The target is a DUF4326 domain-containing protein from an Anaerolineales bacterium: MMMEVMMIEITSVRGMRANTAKVGDARLVYVGRACAGWTGSVLGNPFRAVANKPGATLPKYRRWLWQEMNKRGEVWLKVLEIVKLVEGGEKVVLGCWCNESSCCHASVVRSAVLWVLGE

The starting design is a 66-residue minibinder: QLSRRRMRRIVKKLNKRVPPNSPIAQKLWDLFYDITNGGNESSDALFDKLEEILKEMGVKVEEVEQ

Backbone model:
Amino acid sequence: MMMEVMMIEITSVRGMRANTAKVGDARLVYVGRACAGWTGSVLGNPFRAVANKPGATLPKYRRWLWQEMNKRGEVWLKVLEIVKLVEGGEKVVLGCWCNESSCCHASVVRSAVLWVLGE
Amino acid sequence: QLSRRRMRRIVKKLNKRVPPNSPIAQKLWDLFYDITNGGNESSDALFDKLEEILKEMGVKVEEVEQ
């Protein structure tokens, strides 16, 4: 039985040591831009946040991610890296800076991983 | 009527039938996200979005799941 749907969580990295590799028994995959000692991800949200409008960039990010994935380049390969972790049975936690997972571009990354897995 | 997981599978199957750069492919991608992460959207509202795409494509849900 594949566990990929239940094994992808999102958490804030606030207060974590930069480049932390695990949270509990889960592999932490940082998906933010270079910040506070964290090595940036190609999945980092390129669109500027809008004050007092959490999640306002998500429609643009979602369209951008679709286009980048269809190019089968670096962004696609990074999504595949996450897919391979899940296929290998690892729990995965996507790390970002937002207080609310539904307002974070990490929710779009999770959706993309599920898309590739066929979920 | 349809579960969120089942709707996601239908969306993926529909996406295989259209070019990746088509407007319908984008709508299917957006719907997949809404099904997965749309916390405030009801299953009925999500199904209505799916039905609109099915009508645009000229297919029925039963034909997709065969």

The site spans two helical stretches of the target, one bearing R62, R63 and W66, the other running from S107 past W115 to the loop residue E119. The binder meets it mainly with its first two helices. Every structure and outcome here is a computed prediction, with nothing measured in a lab. Each variant is made from the best design so far, called the parent. Mutated residues are always the binder's, and the partners they touch are the target's.

Problem: F32V, T36H and N37E alter helix 2. F32 rests on L114, W115 and E119, T36 grazes S111 and L114, and N37 hydrogen-bonds to S107 and R110. Is predicted binding better afterwards, or not?

Solution: Not. It's worse, so the parent stays. H36 adds hydrogen bonds to S111 and E119, and E37 forms a salt bridge with R110, but V32 reaches only W115. The lost aromatic packing may outweigh the polar gains.

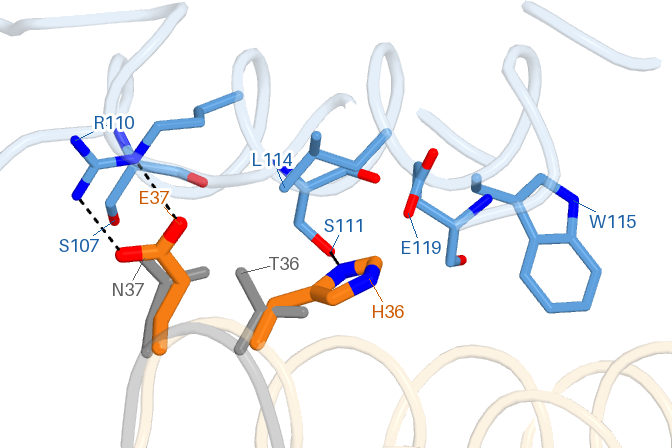
T36H and N37E near target S107, R110, S111 and W115, with old side chains gray, new ones orange and target residues blue. These views use one predicted model apiece and draw its polar contacts as dashes; the text goes by what most predictions agree on, which may be fewer bonds.

Problem: D30Y replaces a salt bridge partner of R62, and N37Q lengthens the amide that bonds to S107 and R110. Is this variant predicted to bind worse than the parent?

Solution: No, they're comparable, and the parent is kept. Y30 lies against R62 and bonds to it through its own backbone, perhaps offsetting the lost charge pair. Q37 still hydrogen-bonds to R110.

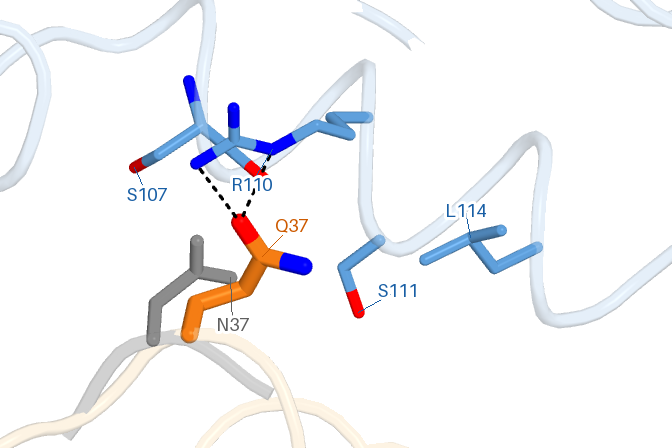
N37Q beside target S107, R110, S111 and L114.

Problem: K12 in helix 1 touches W115 and bonds to its backbone, D30 pairs with R62, and Y33 sits among R62, S107, V108 and S111. Weaker or stronger: the binder with K12V, D30I and Y33I?

Solution: Far weaker in prediction, and it is dropped. It cannot be placed reliably on the target, so its contacts are unknown. Branched hydrocarbon side chains probably cannot replace the lost polar interactions.

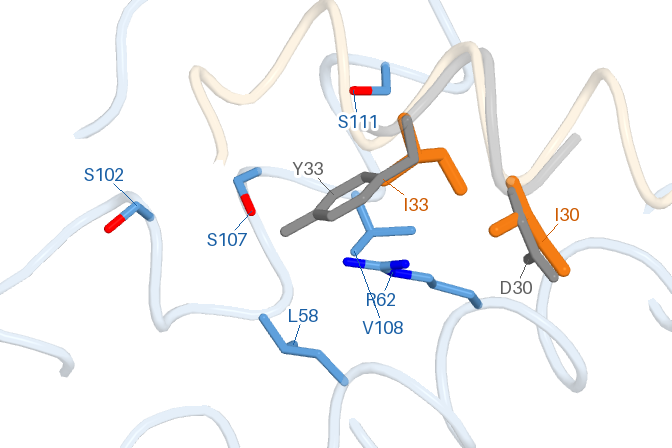
Y33I and D30I with target R62, S107, V108 and S111.

Problem: R9 only brushes G118, while D30 pairs with R62. Predict the consequence of R9K and D30N for target engagement.

Solution: Probably no change, and neither is kept. K9 has no lasting contact, and N30 hydrogen-bonds to R62, suggesting that a neutral partner can serve this arginine.

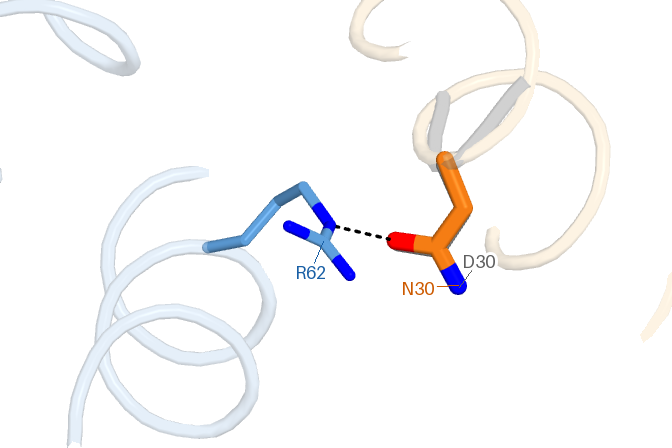
D30N beside target R62.

Problem: W29 bonds to the R62 backbone and nestles among R62, L65, W66, M69, A112 and W115. F32 meets L114, W115 and E119, while I35 has no stable partner. What's the verdict on W29F, F32W and I35V?

Solution: Favourable: predicted binding improves, and this becomes the parent. F29 retains R62, W66, A112 and W115. W32 covers S111, L114 and W115 and bonds to the S111 backbone, which a phenylalanine ring cannot do. Binder P20 also gains a backbone bond to N70. The exchanged rings may fit better, though no mutation is tested alone.

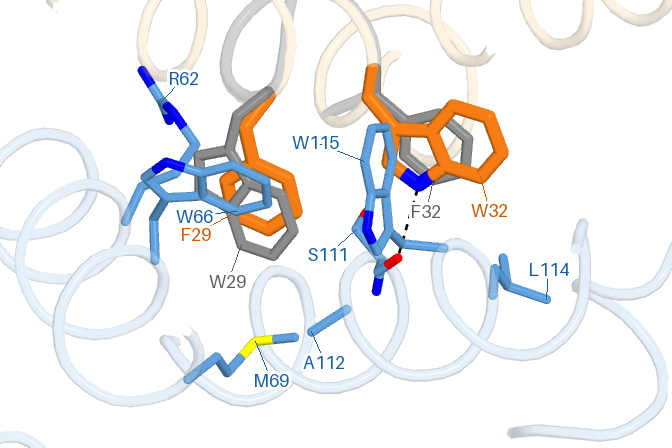
W29F and F32W among target R62, W66, S111, L114 and W115.

Problem: P20I and N21Q change the loop, where the P20 backbone bonds to W66 and N70, and N21 skims N70. Y33N removes a ring touching R62, S107 and V108. Is modelled binding better, or not?

Solution: Not. It's far worse, and the parent stands. I20 touches N70 but loses both backbone bonds. N33 contacts R62 and bonds to S111, giving up S107 and V108. Proline's rigidity, tyrosine's reach or both may matter.

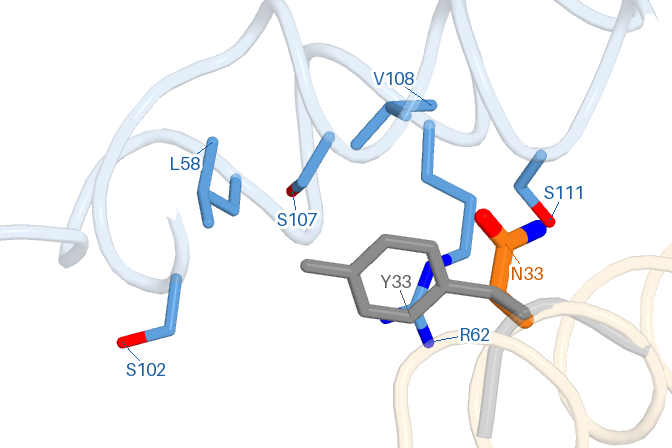
Y33N near target R62, S107, V108 and S111.

Problem: R8 now forms a salt bridge with E4, and K12 forms one with E119 while holding W115. Is the variant with R8G and K12E expected to bind worse than the parent?

Solution: Yes, far worse, so it is discarded. Both bridges vanish, and E12 touches only G118. E119 plausibly repels the new acid, and glycine may also loosen helix 1.

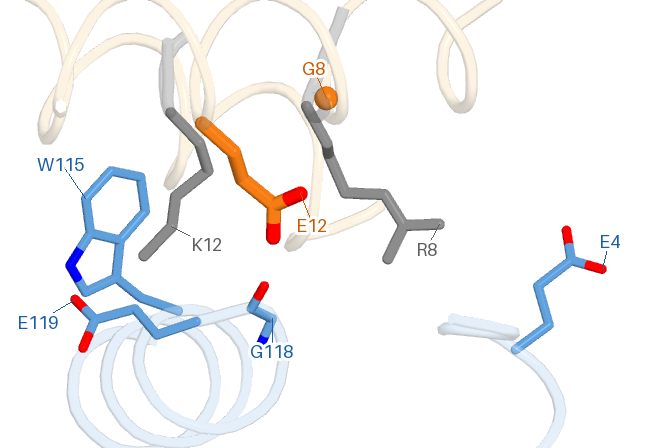
K12E and R8G with target E4, W115, G118 and E119.

Problem: Q26 leans on R63 and W66, and F29 sits among R62, W66, A112 and W115. Weaker or stronger: the binder with Q26Y and F29R?

Solution: Much weaker, as modelled, and the parent remains. Y26 keeps only R63, R29 keeps only W66, and binder P20 loses its backbone bonds. A positive charge probably suits this largely nonpolar hollow beside R62 poorly.

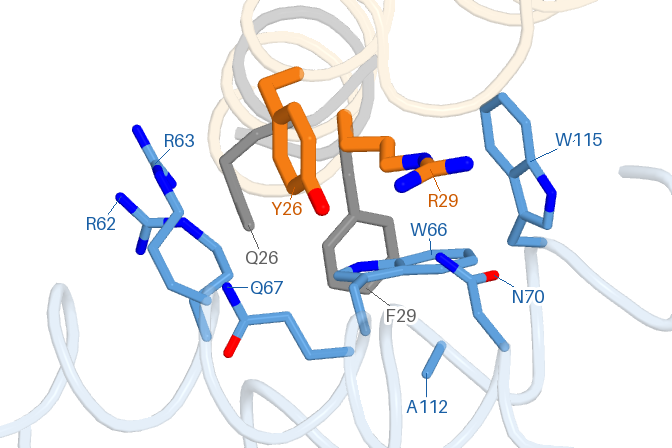
F29R and Q26Y among target R62, R63, W66 and W115.

Problem: K12Q neutralizes the lysine that holds W115 and E119, and F29S removes the ring between W66 and W115. Predict the consequence for target engagement.

Solution: Probably far weaker engagement, so neither carries forward. Q12 preserves the W115 contacts but not the salt bridge, and S29 scarcely reaches R62. Binder P20, A25 and Q26 all lose contacts with W66, hinting that the ring helps seat its neighbours.

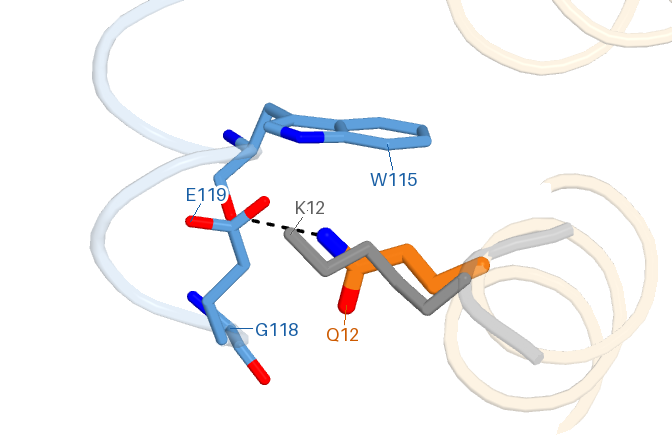
K12Q beside target W115, G118 and E119.

Problem: R8 pairs with E4, and N37 hydrogen-bonds to R110. What's the verdict on R8L and N37E?

Solution: Favourable, with better computed binding, and this is the new parent. L8 makes no lasting contact, while E37 touches S107 and forms a salt bridge with R110. That pairing may help, as may leucine's preference for helices. N37E also appeared in the first variant, where its companions may have masked a benefit.

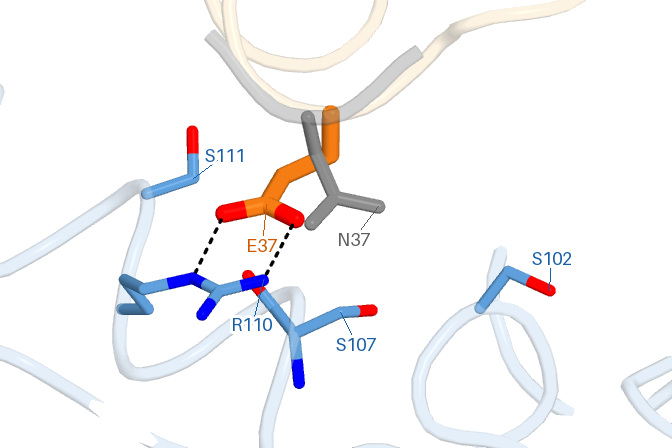
N37E near target S102, S107, R110 and S111.

Problem: L54N in helix 3 and V61L in helix 4 change residues with no persistent target contact. Is predicted binding better after them, or not?

Solution: Not better; about the same, so the parent stays. Neither new residue engages the target, which likely explains the result.

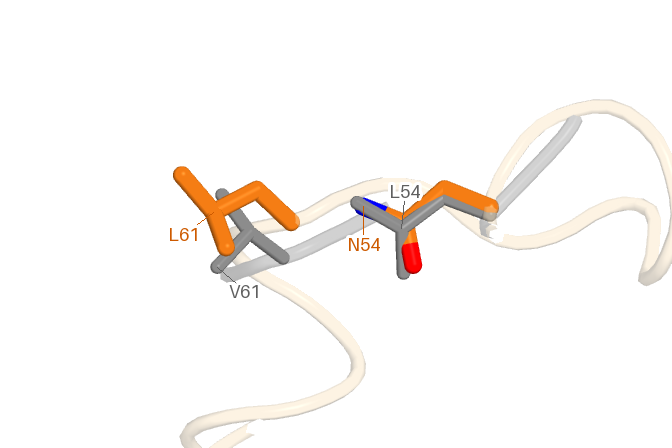
L54N and V61L, with no target residue close enough to draw.

Problem: V11 touches W115, while loop residues P19 and N40 have no regular partners. Is the variant with V11I, P19D and N40E predicted to bind worse than the parent?

Solution: No, they're comparable, and the parent is retained. I11 offers W115 a similar nonpolar surface, and neither new acid finds a partner.

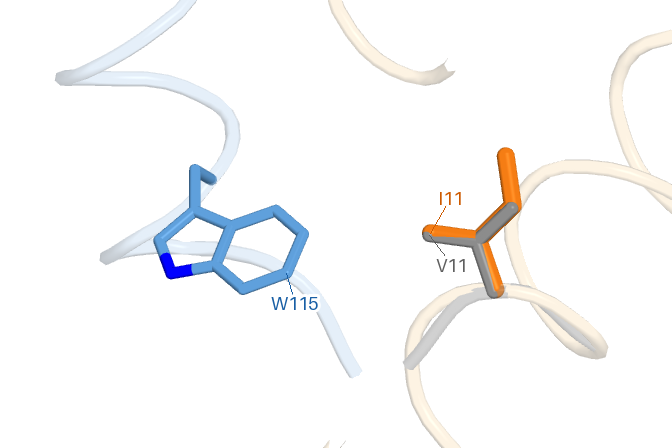
V11I beside target W115.

Problem: R5 has no settled contact in this parent, Q26 meets R63 and W66, and F29 spans R62, W66, A112 and W115. Weaker or stronger: the binder with R5W, Q26E and F29V?

Solution: Far weaker by prediction, and it is set aside. W5 reaches M2 and E26 forms a salt bridge with R63, but V29 misses A112 and W115, and binder P20 loses its bonds. Valine seems too short to span the hollow.

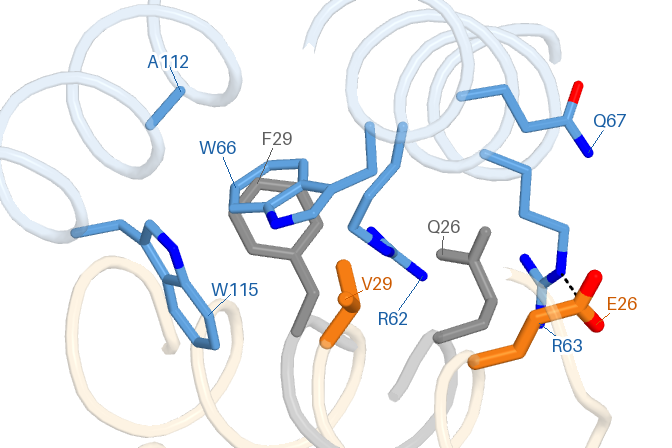
F29V and Q26E among target R62, R63, W66, A112 and W115.

Problem: A25 sits against W66, and L28 makes no consistent target contact. Predict the consequence of A25G and L28Y for engagement.

Solution: Probably much weaker engagement, leaving the parent in place. G25 hardly meets W66. Y28 lands on W115, while binder V11 and K12 lose their hold on it. Tyrosine may crowd out helix 1, and glycine may destabilize helix 2.

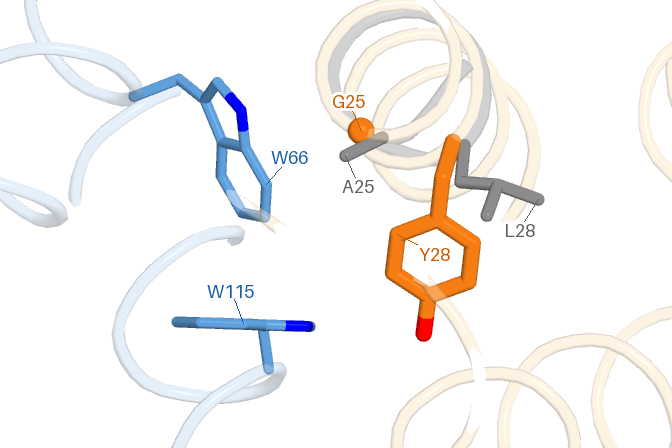
A25G and L28Y with target W66 and W115.

Problem: R5Y and A25F put rings at an unengaged position and at the alanine touching W66. What's the verdict?

Solution: Unfavourable, with far weaker predicted binding, so both are dropped. Y5 contacts M1 and M2, and F25 still meets W66, but binder P20 loses its bonds to W66 and N70. The bulk at position 25 may push the loop away.

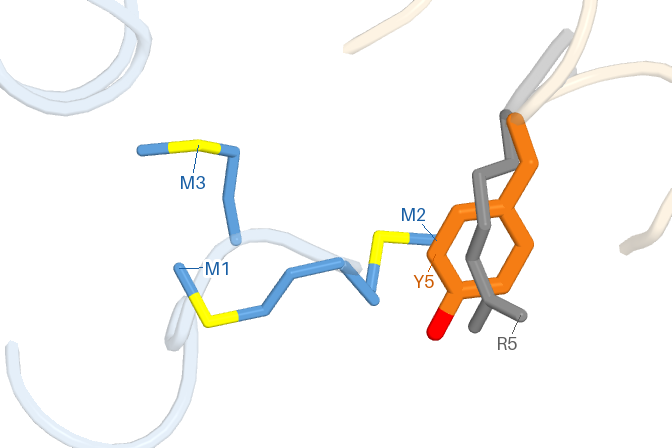
R5Y near target M1, M2 and M3.

Problem: K12 holds W115 and E119, and the P20 backbone bonds to W66 and N70. Is expected binding better after K12E and P20K, or not?

Solution: Not. It's far worse, and the parent stands. E12 again touches only G118, and K20 loses the loop's bonds and sits near the positive R72. Charge repulsion may act at both places.

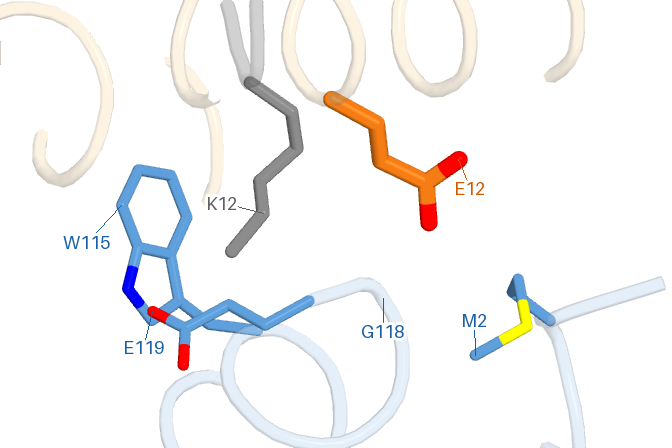
K12E with target M2, W115, G118 and E119.

The best design overall carries R8L, W29F, F32W, I35V and N37E, and is predicted to bind better than the start, with a confidently modelled interface: QLSRRRMLRIVKKLNKRVPPNSPIAQKLFDLWYDVTEGGNESSDALFDKLEEILKEMGVKVEEVEQ

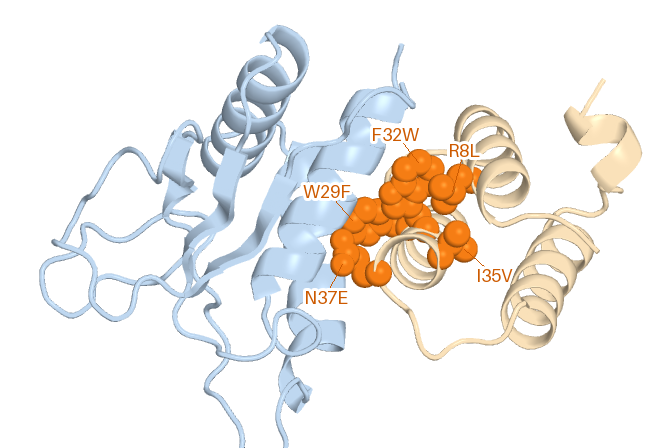
The final complex, with the target pale blue, the binder pale orange and side chains that differ from the start as orange spheres.

The predictions favour an aromatic core on binder helix 2: F29 between target W66 and W115, W32 over S111, L114 and W115, and Y33 reaching R62, S107 and V108. Around it they favour complementary charges, with K12 facing target E119 and E37 facing R110, along with proline at 20 and a small alanine at 25 beside target W66. Binder position 30 appears to accept other side chains while a hydrogen bond to R62 survives, and position 11 takes valine or isoleucine.

Because the mutations come in groups, individual blame is an inference. Still, the predictions argue against an acid at binder position 12, a small or charged residue at 29, losing the rings at 32 or 33, replacing P20, glycine or a bulky ring at 25, and tyrosine at 28. Extra contacts with the target's N-terminus do not rescue variants that lose their hold around W66.